Changes to a minibinder against a Burkholderiales nitroreductase domain-containing protein

The target was a nitroreductase domain-containing protein from Burkholderiales.

Target sequence: MKHLTRRFAADLLDDTILSNLLWAANGINRGPDGGRTAPSVLALHEIDIYAVLARGLYRYDPRRHRLDLAVASDLRGLTGCQDFVGDAPLDLVYVADLARMHDITPSQREPFASASAGAIVQNVYLFCAAAGLAVAARGWLNRSALSVEMRLPRDSVPVLAQTVGHFDLSAGAGDAR

Starting binder: QETIDLSKHFKNLISSIFSEKEVEKMLKKAEKILKKYEKLYEKDGKKSTETKVIIAKEDVEYYENMLEMFDLE

In silico complex, binder last:
């Protein structure tokens, strides 16, 4: 992990940043052609985006442009094993709705959904780079623990996650005395 | 807090990127796709086609709500 992405400030992301981030993650690839350029990856209709905040787990509703509370507890510590993840203001969890993937053989649904979530990860990375935000992909997920704590339906599987926040530059400033 | 409403923030973003006419075109394309899958589902009755109708309806709602943002105030 690069030095600049190891430290996240605890400061909350304001609603404008959060709105733009979620639109970048979700909205760019939902063209009227229903993902005709790359069906599973660019369609992204099989991926639900969850925001893990200190105040709770929220599900993103892109049609109504809002976050709806799903679990009223702080799940940030459960979304990864990396030391800095629990301190950041936002974790995004990408959840595959496998029940939407009727055209994909069951054994291929998770690999295709993971590729779709990877496109989201890349969109978020590019947005954060342009917006001056710190971002880190999660190195590992405990999918069964996440599914339980997020109260996911049977056919929903967490596939990828990202941590987002402001850069915490205080460690560099501390040696100035 | 049960809901975090981001709609006003999205209005500012969308109006900076798209014109109202561009969004109208996106909505018309989404409506054509919905009609296509509705007709197909009427013929074949397949679950996979039903899912495509559901997704197409969600896309129409997405662009309808985006278009309505030009009238917010």
């Amino acid at each position: 992990m690069k030095h600049l992405t190891r430290r996240f400030a605890a400061d909350l992301l304001d609603d404008t940043i959060l709105s733009n981030l979620l639109w970048a993650a979700n909205g760019i690839n939902r063209g009227p052609d229903g993902g005709r350029t790359a069906p599973s990856v660019l369609a992204l209709h099989e991926i639900d985006i969850y925001a893990v905040l200190a105040r709770g787990l929220y599900r993103y509703d892109p049609r109504r442009h809002r976050l709806d509370l799903a679990v009223a507890s702080d799940l940030r510590g459960l979304t990864g094993c990396q030391d800095f993840v629990g301190d950041a203001p936002l974790d995004l969890v990408y959840v595959a709705d496998l029940a939407r993937m009727h055209d994909i053989t069951p054994s291929q649904r998770e690999p295709f959904a993971s590729a779709s979530a990877g496109a989201i990860v890349q969109n978020v990375y590019l947005f954060c780079a342009a917006a001056g935000l710190a971002v880190a992909a999660r190195g590992w997920l405990n999918r069964s623990a996440l599914s339980v704590e997020m109260r996911l339906p049977r056919d929903s599987v967490p596939v990828l996650a990202q941590t987002v926040g402001h850069f915490d530059l205080s460690a560099g400033a501390g040696d100035a005395r | 807090q049960e809901t975090i409403d981001l709609s006003k923030h999205f209005k500012n973003l969308i109006s900076s990127i798209f014109s109202e006419k561009e969004v109208e075109k996106m909505l018309k394309k989404a409506e054509k796709i919905l009609k296509k899958y509705e007709k197909l589902y009427e013929k074949d009755g397949k679950k996979s086609t039903e899912t495509k109708v559901i997704i197409a309806k969600e896309d129409v709602e997405y662009y309808e709500n985006m278009l309505e943002m030009f009238d917010l105030e």

All structures and binding effects described here were computed, and none was measured.

Step 1. Looking at H to Q at position 9, the predicted binding verdict was favorable. In the binder's first helix, H9 had rested against target D15 and T16 and hydrogen-bonded to T16. Q9 lost that bond but also reached target S19, so a flexible polar side chain perhaps fitted this polar patch better. This design became the template, the best so far and the base for further changes.

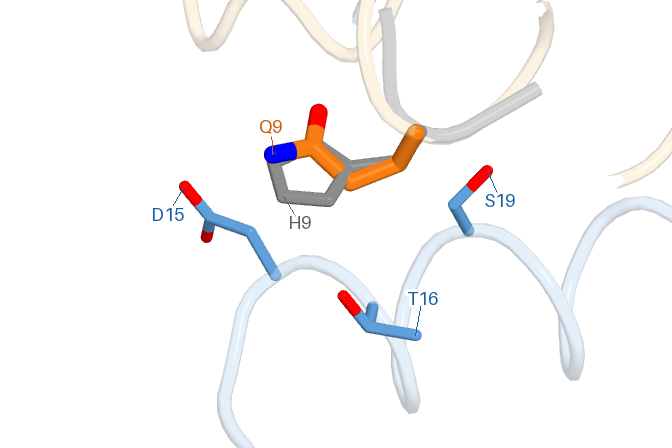
H to Q at position 9 by target D15, T16 and S19, with the old side chain gray, the new one orange and target residues blue. In every panel, a dashed line is a polar contact in that particular model; some don't hold up in repeat predictions, and the text doesn't count them.

Step 2. Against the target, F to L at position 10 made for a worse predicted binder. L10, in the first helix, still touched target W23 and H65 and added a backbone hydrogen bond to S19. Those two rings probably paired better with a broad aromatic side chain. The template kept F10.

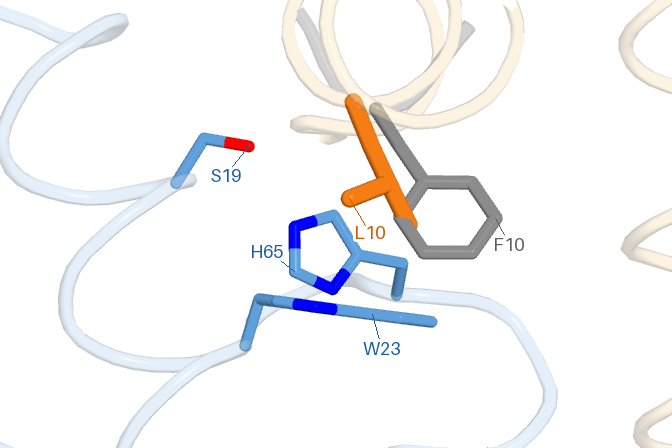
F to L at position 10, with target S19, W23 and H65.

Step 3. Following I to Y at position 14 and Y to F at position 62, predicted affinity decreased relative to the template. Y14 kept the contact with target W23 and gained a hydrogen bond to H65. In the binder's third helix, F62 stayed on target R63 but traded R30 and P62 for L42 and H65. Either the added bulk at 14 or the missing hydroxyl at 62 could have been responsible, and neither change was kept.

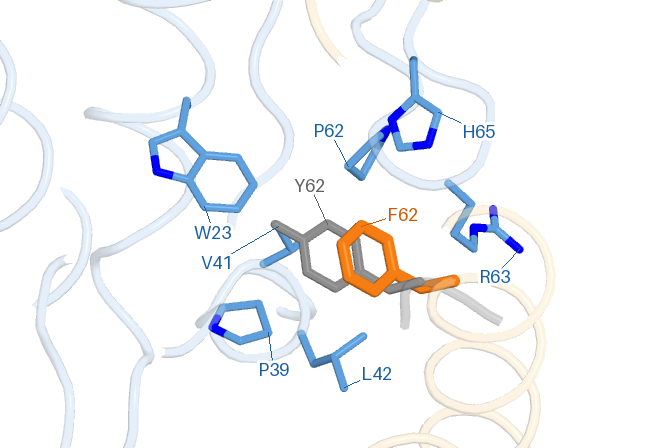
Y to F at position 62, with target residues including W23, L42, P62, R63 and H65.

Step 4. The computed binding verdict for D to Q at position 59 was that it worsened. Binder D59, in the third helix, had formed a salt bridge with target R30, whereas neutral Q59 only grazed S40 and L42. Losing the charge pair was the likely cost, and D59 stayed.

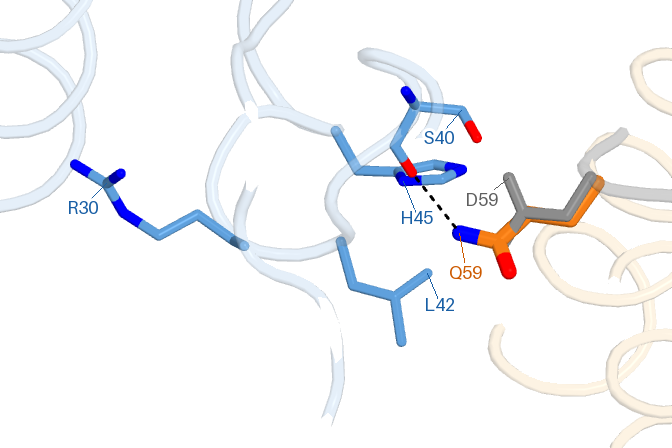
D to Q at position 59, with target R30, S40, L42 and H45.

Step 5. In this binder, I to D at position 14 sharply reduced predicted binding. I14 had lain against target W23, and the variant could not be placed reliably on the target. A short, charged side chain presumably made a poor partner for the indole ring, and aspartate also tends to weaken helices. The template kept I14.

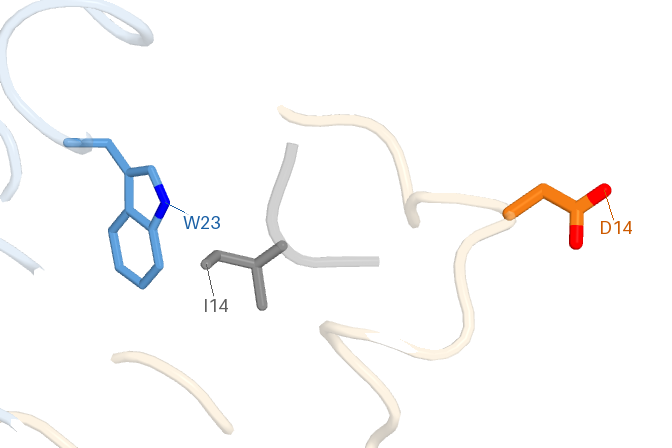
I to D at position 14, overlaid on the earlier pose, with target W23.

Step 6. Looking at E to D at position 61 with Y to N at position 62, the predicted verdict was strongly unfavorable. E61 had formed salt bridges with target R63 and R64, but D61 held only R63. N62 gave up tyrosine's contacts with target R30, P62 and R63 and merely brushed I28. Both shorter side chains seemed to lack reach, though their effects could not be separated. Both were dropped.

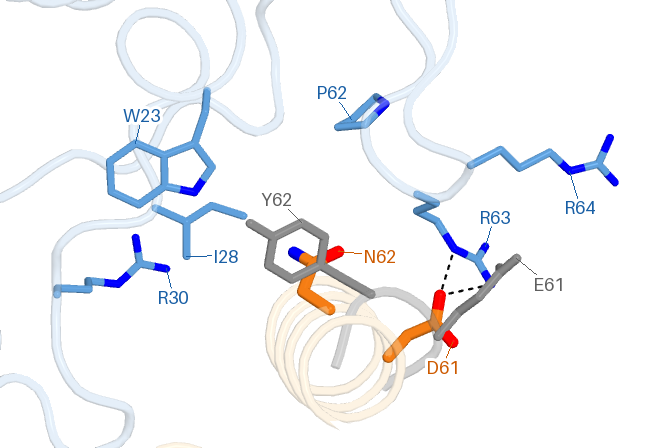
E to D at position 61 and Y to N at position 62, with target I28, R30, P62, R63 and R64.

Step 7. Against the target, N to K at position 65 with M to R at position 66 made for a far worse predicted binder. In the third helix, N65 had hydrogen-bonded to the backbone of target R63, while M66 had no consistent contact. No dependable binding arrangement emerged, possibly because the new positive charges faced target R63 and R64. The template stood.

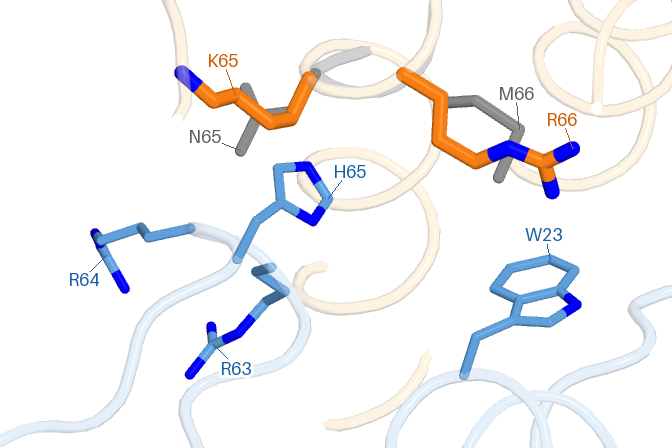
N to K at position 65 and M to R at position 66, overlaid on the earlier pose, with target W23, R63, R64 and H65.

Step 8. Following T to N at position 3 and I to E at position 4, predicted affinity fell steeply from the template's. In the binder's short strand, T3 had touched target R66, while I4 had nestled against Y58 and L67 and paired with the L67 backbone. The variant's placement was uncertain. A charge in that hydrophobic spot, or weaker strand propensity, might explain the loss. Neither change was kept.

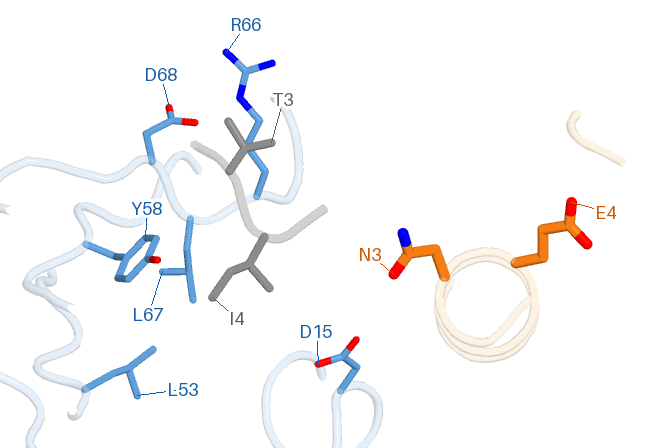
T to N at position 3 and I to E at position 4, overlaid on the earlier pose, with target Y58, R66, L67 and their neighbors.

Step 9. The computed verdict for Q to L at position 9 with M to I at position 66 was that binding worsened greatly. L9 kept target D15 and S19 but lost T16, and position 66 had no consistent target contact before or after. Leucine may have suited the polar patch poorly, or branched isoleucine may have strained the third helix, but the contacts hardly explained so large a drop. The template stood.

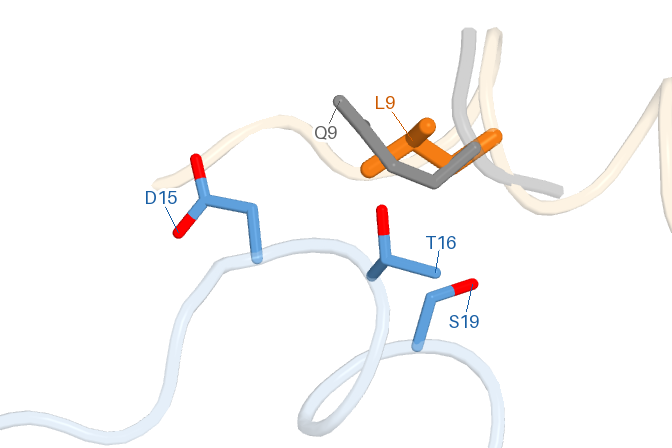
Q to L at position 9, with target D15, T16 and S19.

Step 10. In this binder, I to V at position 54 with D to A at position 59 reduced predicted binding. Position 54, in the third helix, went from no regular contact to skimming target R100. A59 only brushed target L42 and lost the R30 salt bridge, which echoed step 4 and again suggested that the acid mattered. Both changes were discarded.

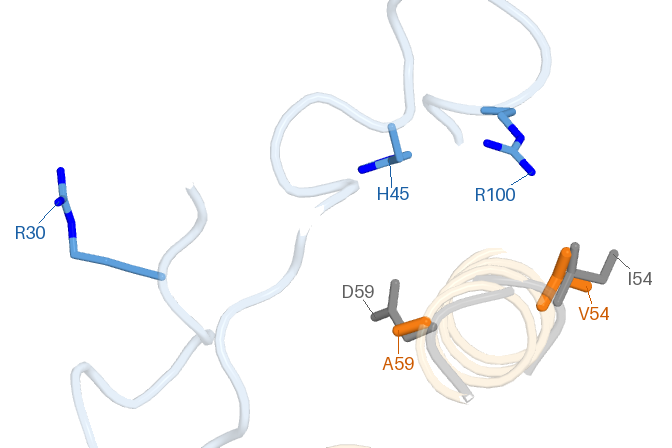
I to V at position 54 and D to A at position 59, with target R30, H45 and R100.

Step 11. Looking at L to I at position 13 with I to Q at position 17, the predicted verdict was favorable. In the first helix, I13 kept target N20 and W23 and added S19, while Q17 settled against W23, which I17 had only grazed. Binder F10 also gained target S19 and Y60. A closer fit around the tryptophan was a plausible reason, though neither change could be credited alone. Both entered the template.

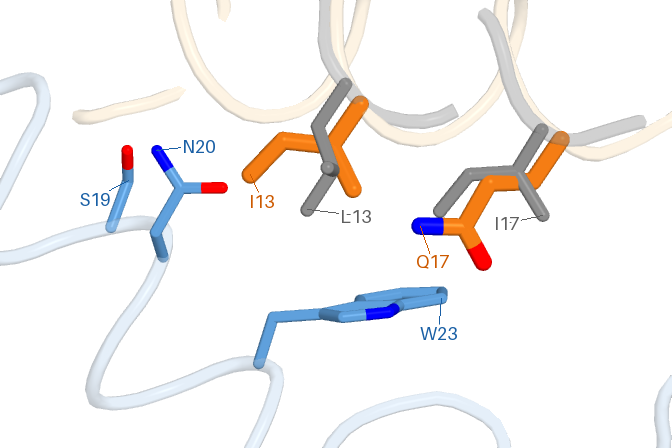
L to I at position 13 and I to Q at position 17, with target S19, N20 and W23.

Step 12. Against the target, F to Q at position 10 with I to L at position 13 made for a worse predicted binder. Q10 kept target W23 and H65 but lost S19 and Y60, and L13 also lost S19. This fitted the preference for a ring at 10 inferred in step 2, although reverting position 13 may have contributed. F10 and I13 stayed.

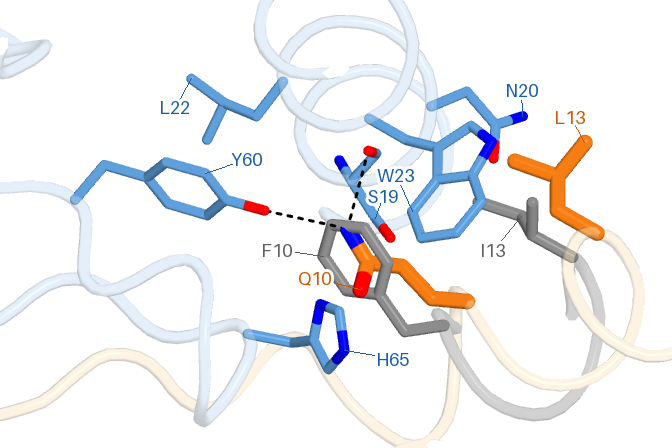
F to Q at position 10 and I to L at position 13, with target S19, N20, W23, Y60 and H65.

Step 13. Following L to F at position 6, predicted affinity stayed about level with the template's. In the loop after the binder's strand, L6 had touched target D15, L18 and S19 and made a backbone hydrogen bond with H65. F6 lacked that bond but extended its packing to L22, H65, R66 and L67, while binder F10 lost target S19 and Y60. Gains and losses apparently canceled, and the template kept L6.

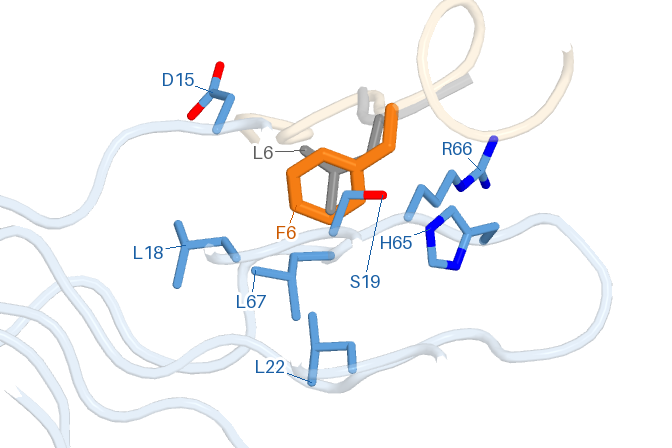
L to F at position 6, with target D15, L18, S19, L22, H65, R66 and L67.

Step 14. The computed verdict for L to A at position 6 was that binding worsened severely. Leucine had occupied the space by target D15, L18 and S19, and with alanine no trustworthy complex was obtained. Since both L and F worked, this site seemed to need hydrophobic bulk. The change was discarded.

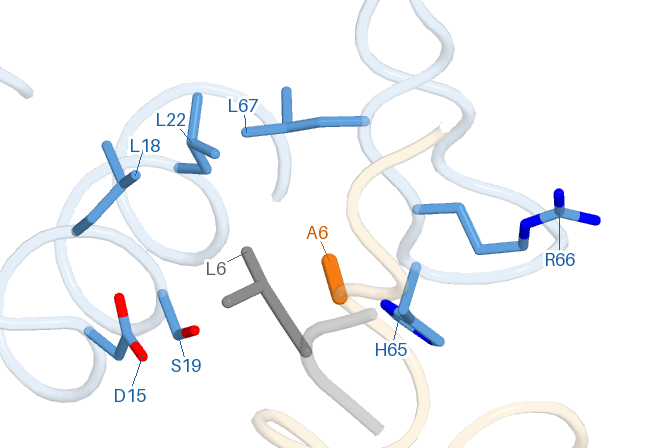
L to A at position 6, with target D15, L18, S19, L22, H65, R66 and L67.

Step 15. In this binder, L to F at position 6 with Y to R at position 62 boosted predicted binding. F6 made the same contacts as in step 13. R62 kept tyrosine's packing on target I28, P62 and R63, added G27, and hydrogen-bonded to the backbone of N26 and P62. Because F6 alone had been neutral, the gain probably came from arginine, whose long side chain can donate hydrogen bonds to backbone carbonyls. Both changes joined the template.

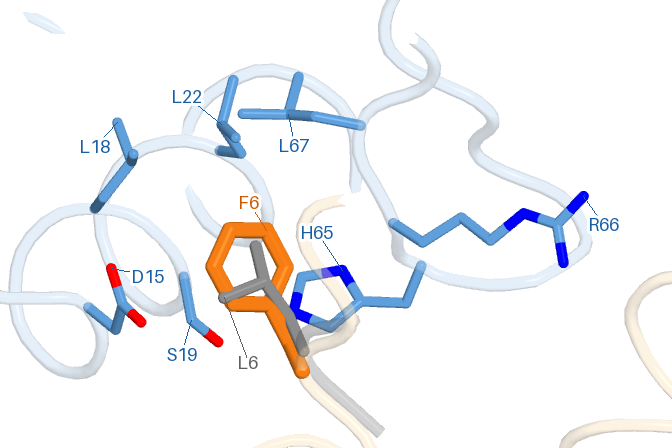
L to F at position 6, with target D15, L18, S19, L22, H65, R66 and L67.

Step 16. Looking at T to V at position 3, the predicted verdict was neutral. T3 had only skimmed target R66, L67 and D68, while V3 rested on R66. Both are branched, strand-friendly residues of similar size, which probably made them interchangeable. The template kept T3.

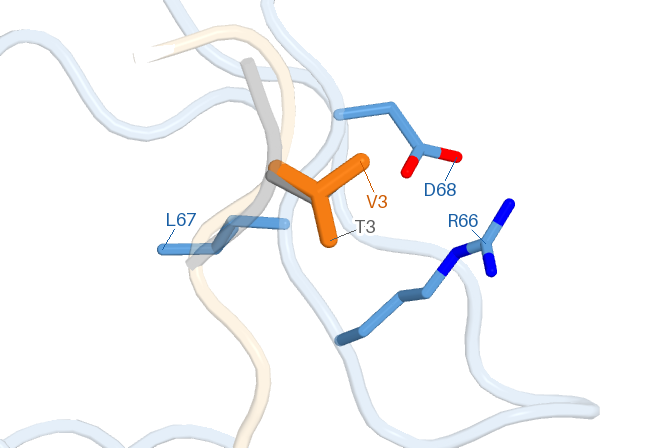
T to V at position 3, with target R66, L67 and D68.

The best design overall came from step 15. It carried F6, Q9, I13, Q17 and R62 and was predicted to bind far better than the starting binder.

Final binder: QETIDFSKQFKNIISSQFSEKEVEKMLKKAEKILKKYEKLYEKDGKKSTETKVIIAKEDVERYENMLEMFDLE

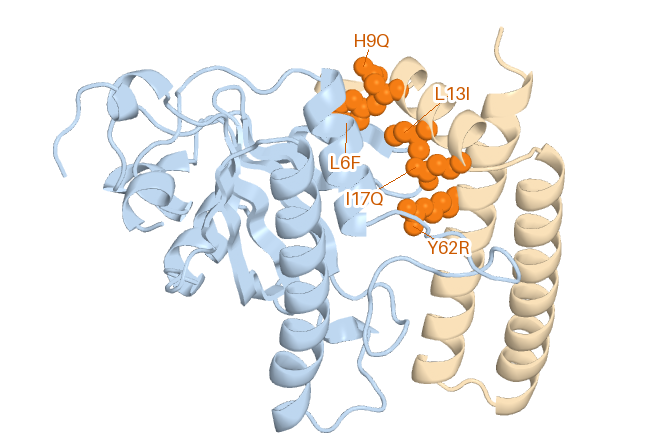
The final complex, with the target pale blue, the binder pale orange and side chains that differ from the start as orange spheres.

The predictions favored a binder strand paired with target L67 and L69, with hydrophobic I4 against target Y58 and L67, followed by a bulky L or F at position 6. In the first helix they favored polar Q9 by target T16 and S19, aromatic F10 by target H65, and I13, I14 and Q17 around target W23, to which Q17 hydrogen-bonded in the final model.

In the third helix, the predictions favored R62 reaching the target backbone, with the original acids and N65 retained. Binder E58 paired with target R100, and E61 with R63 and R64. Binder D59 finished hydrogen-bonded to target H45, with binder E22 supplying the salt bridge to R30.

The clearest things to avoid, going by the predictions, were alanine at binder position 6, aspartate at 14, leucine at 10 and loss of the acid at 59. Paired changes also argued, less specifically, against N3 with E4, L9 with I66, shortening both 61 and 62, and positive charges at 65 and 66.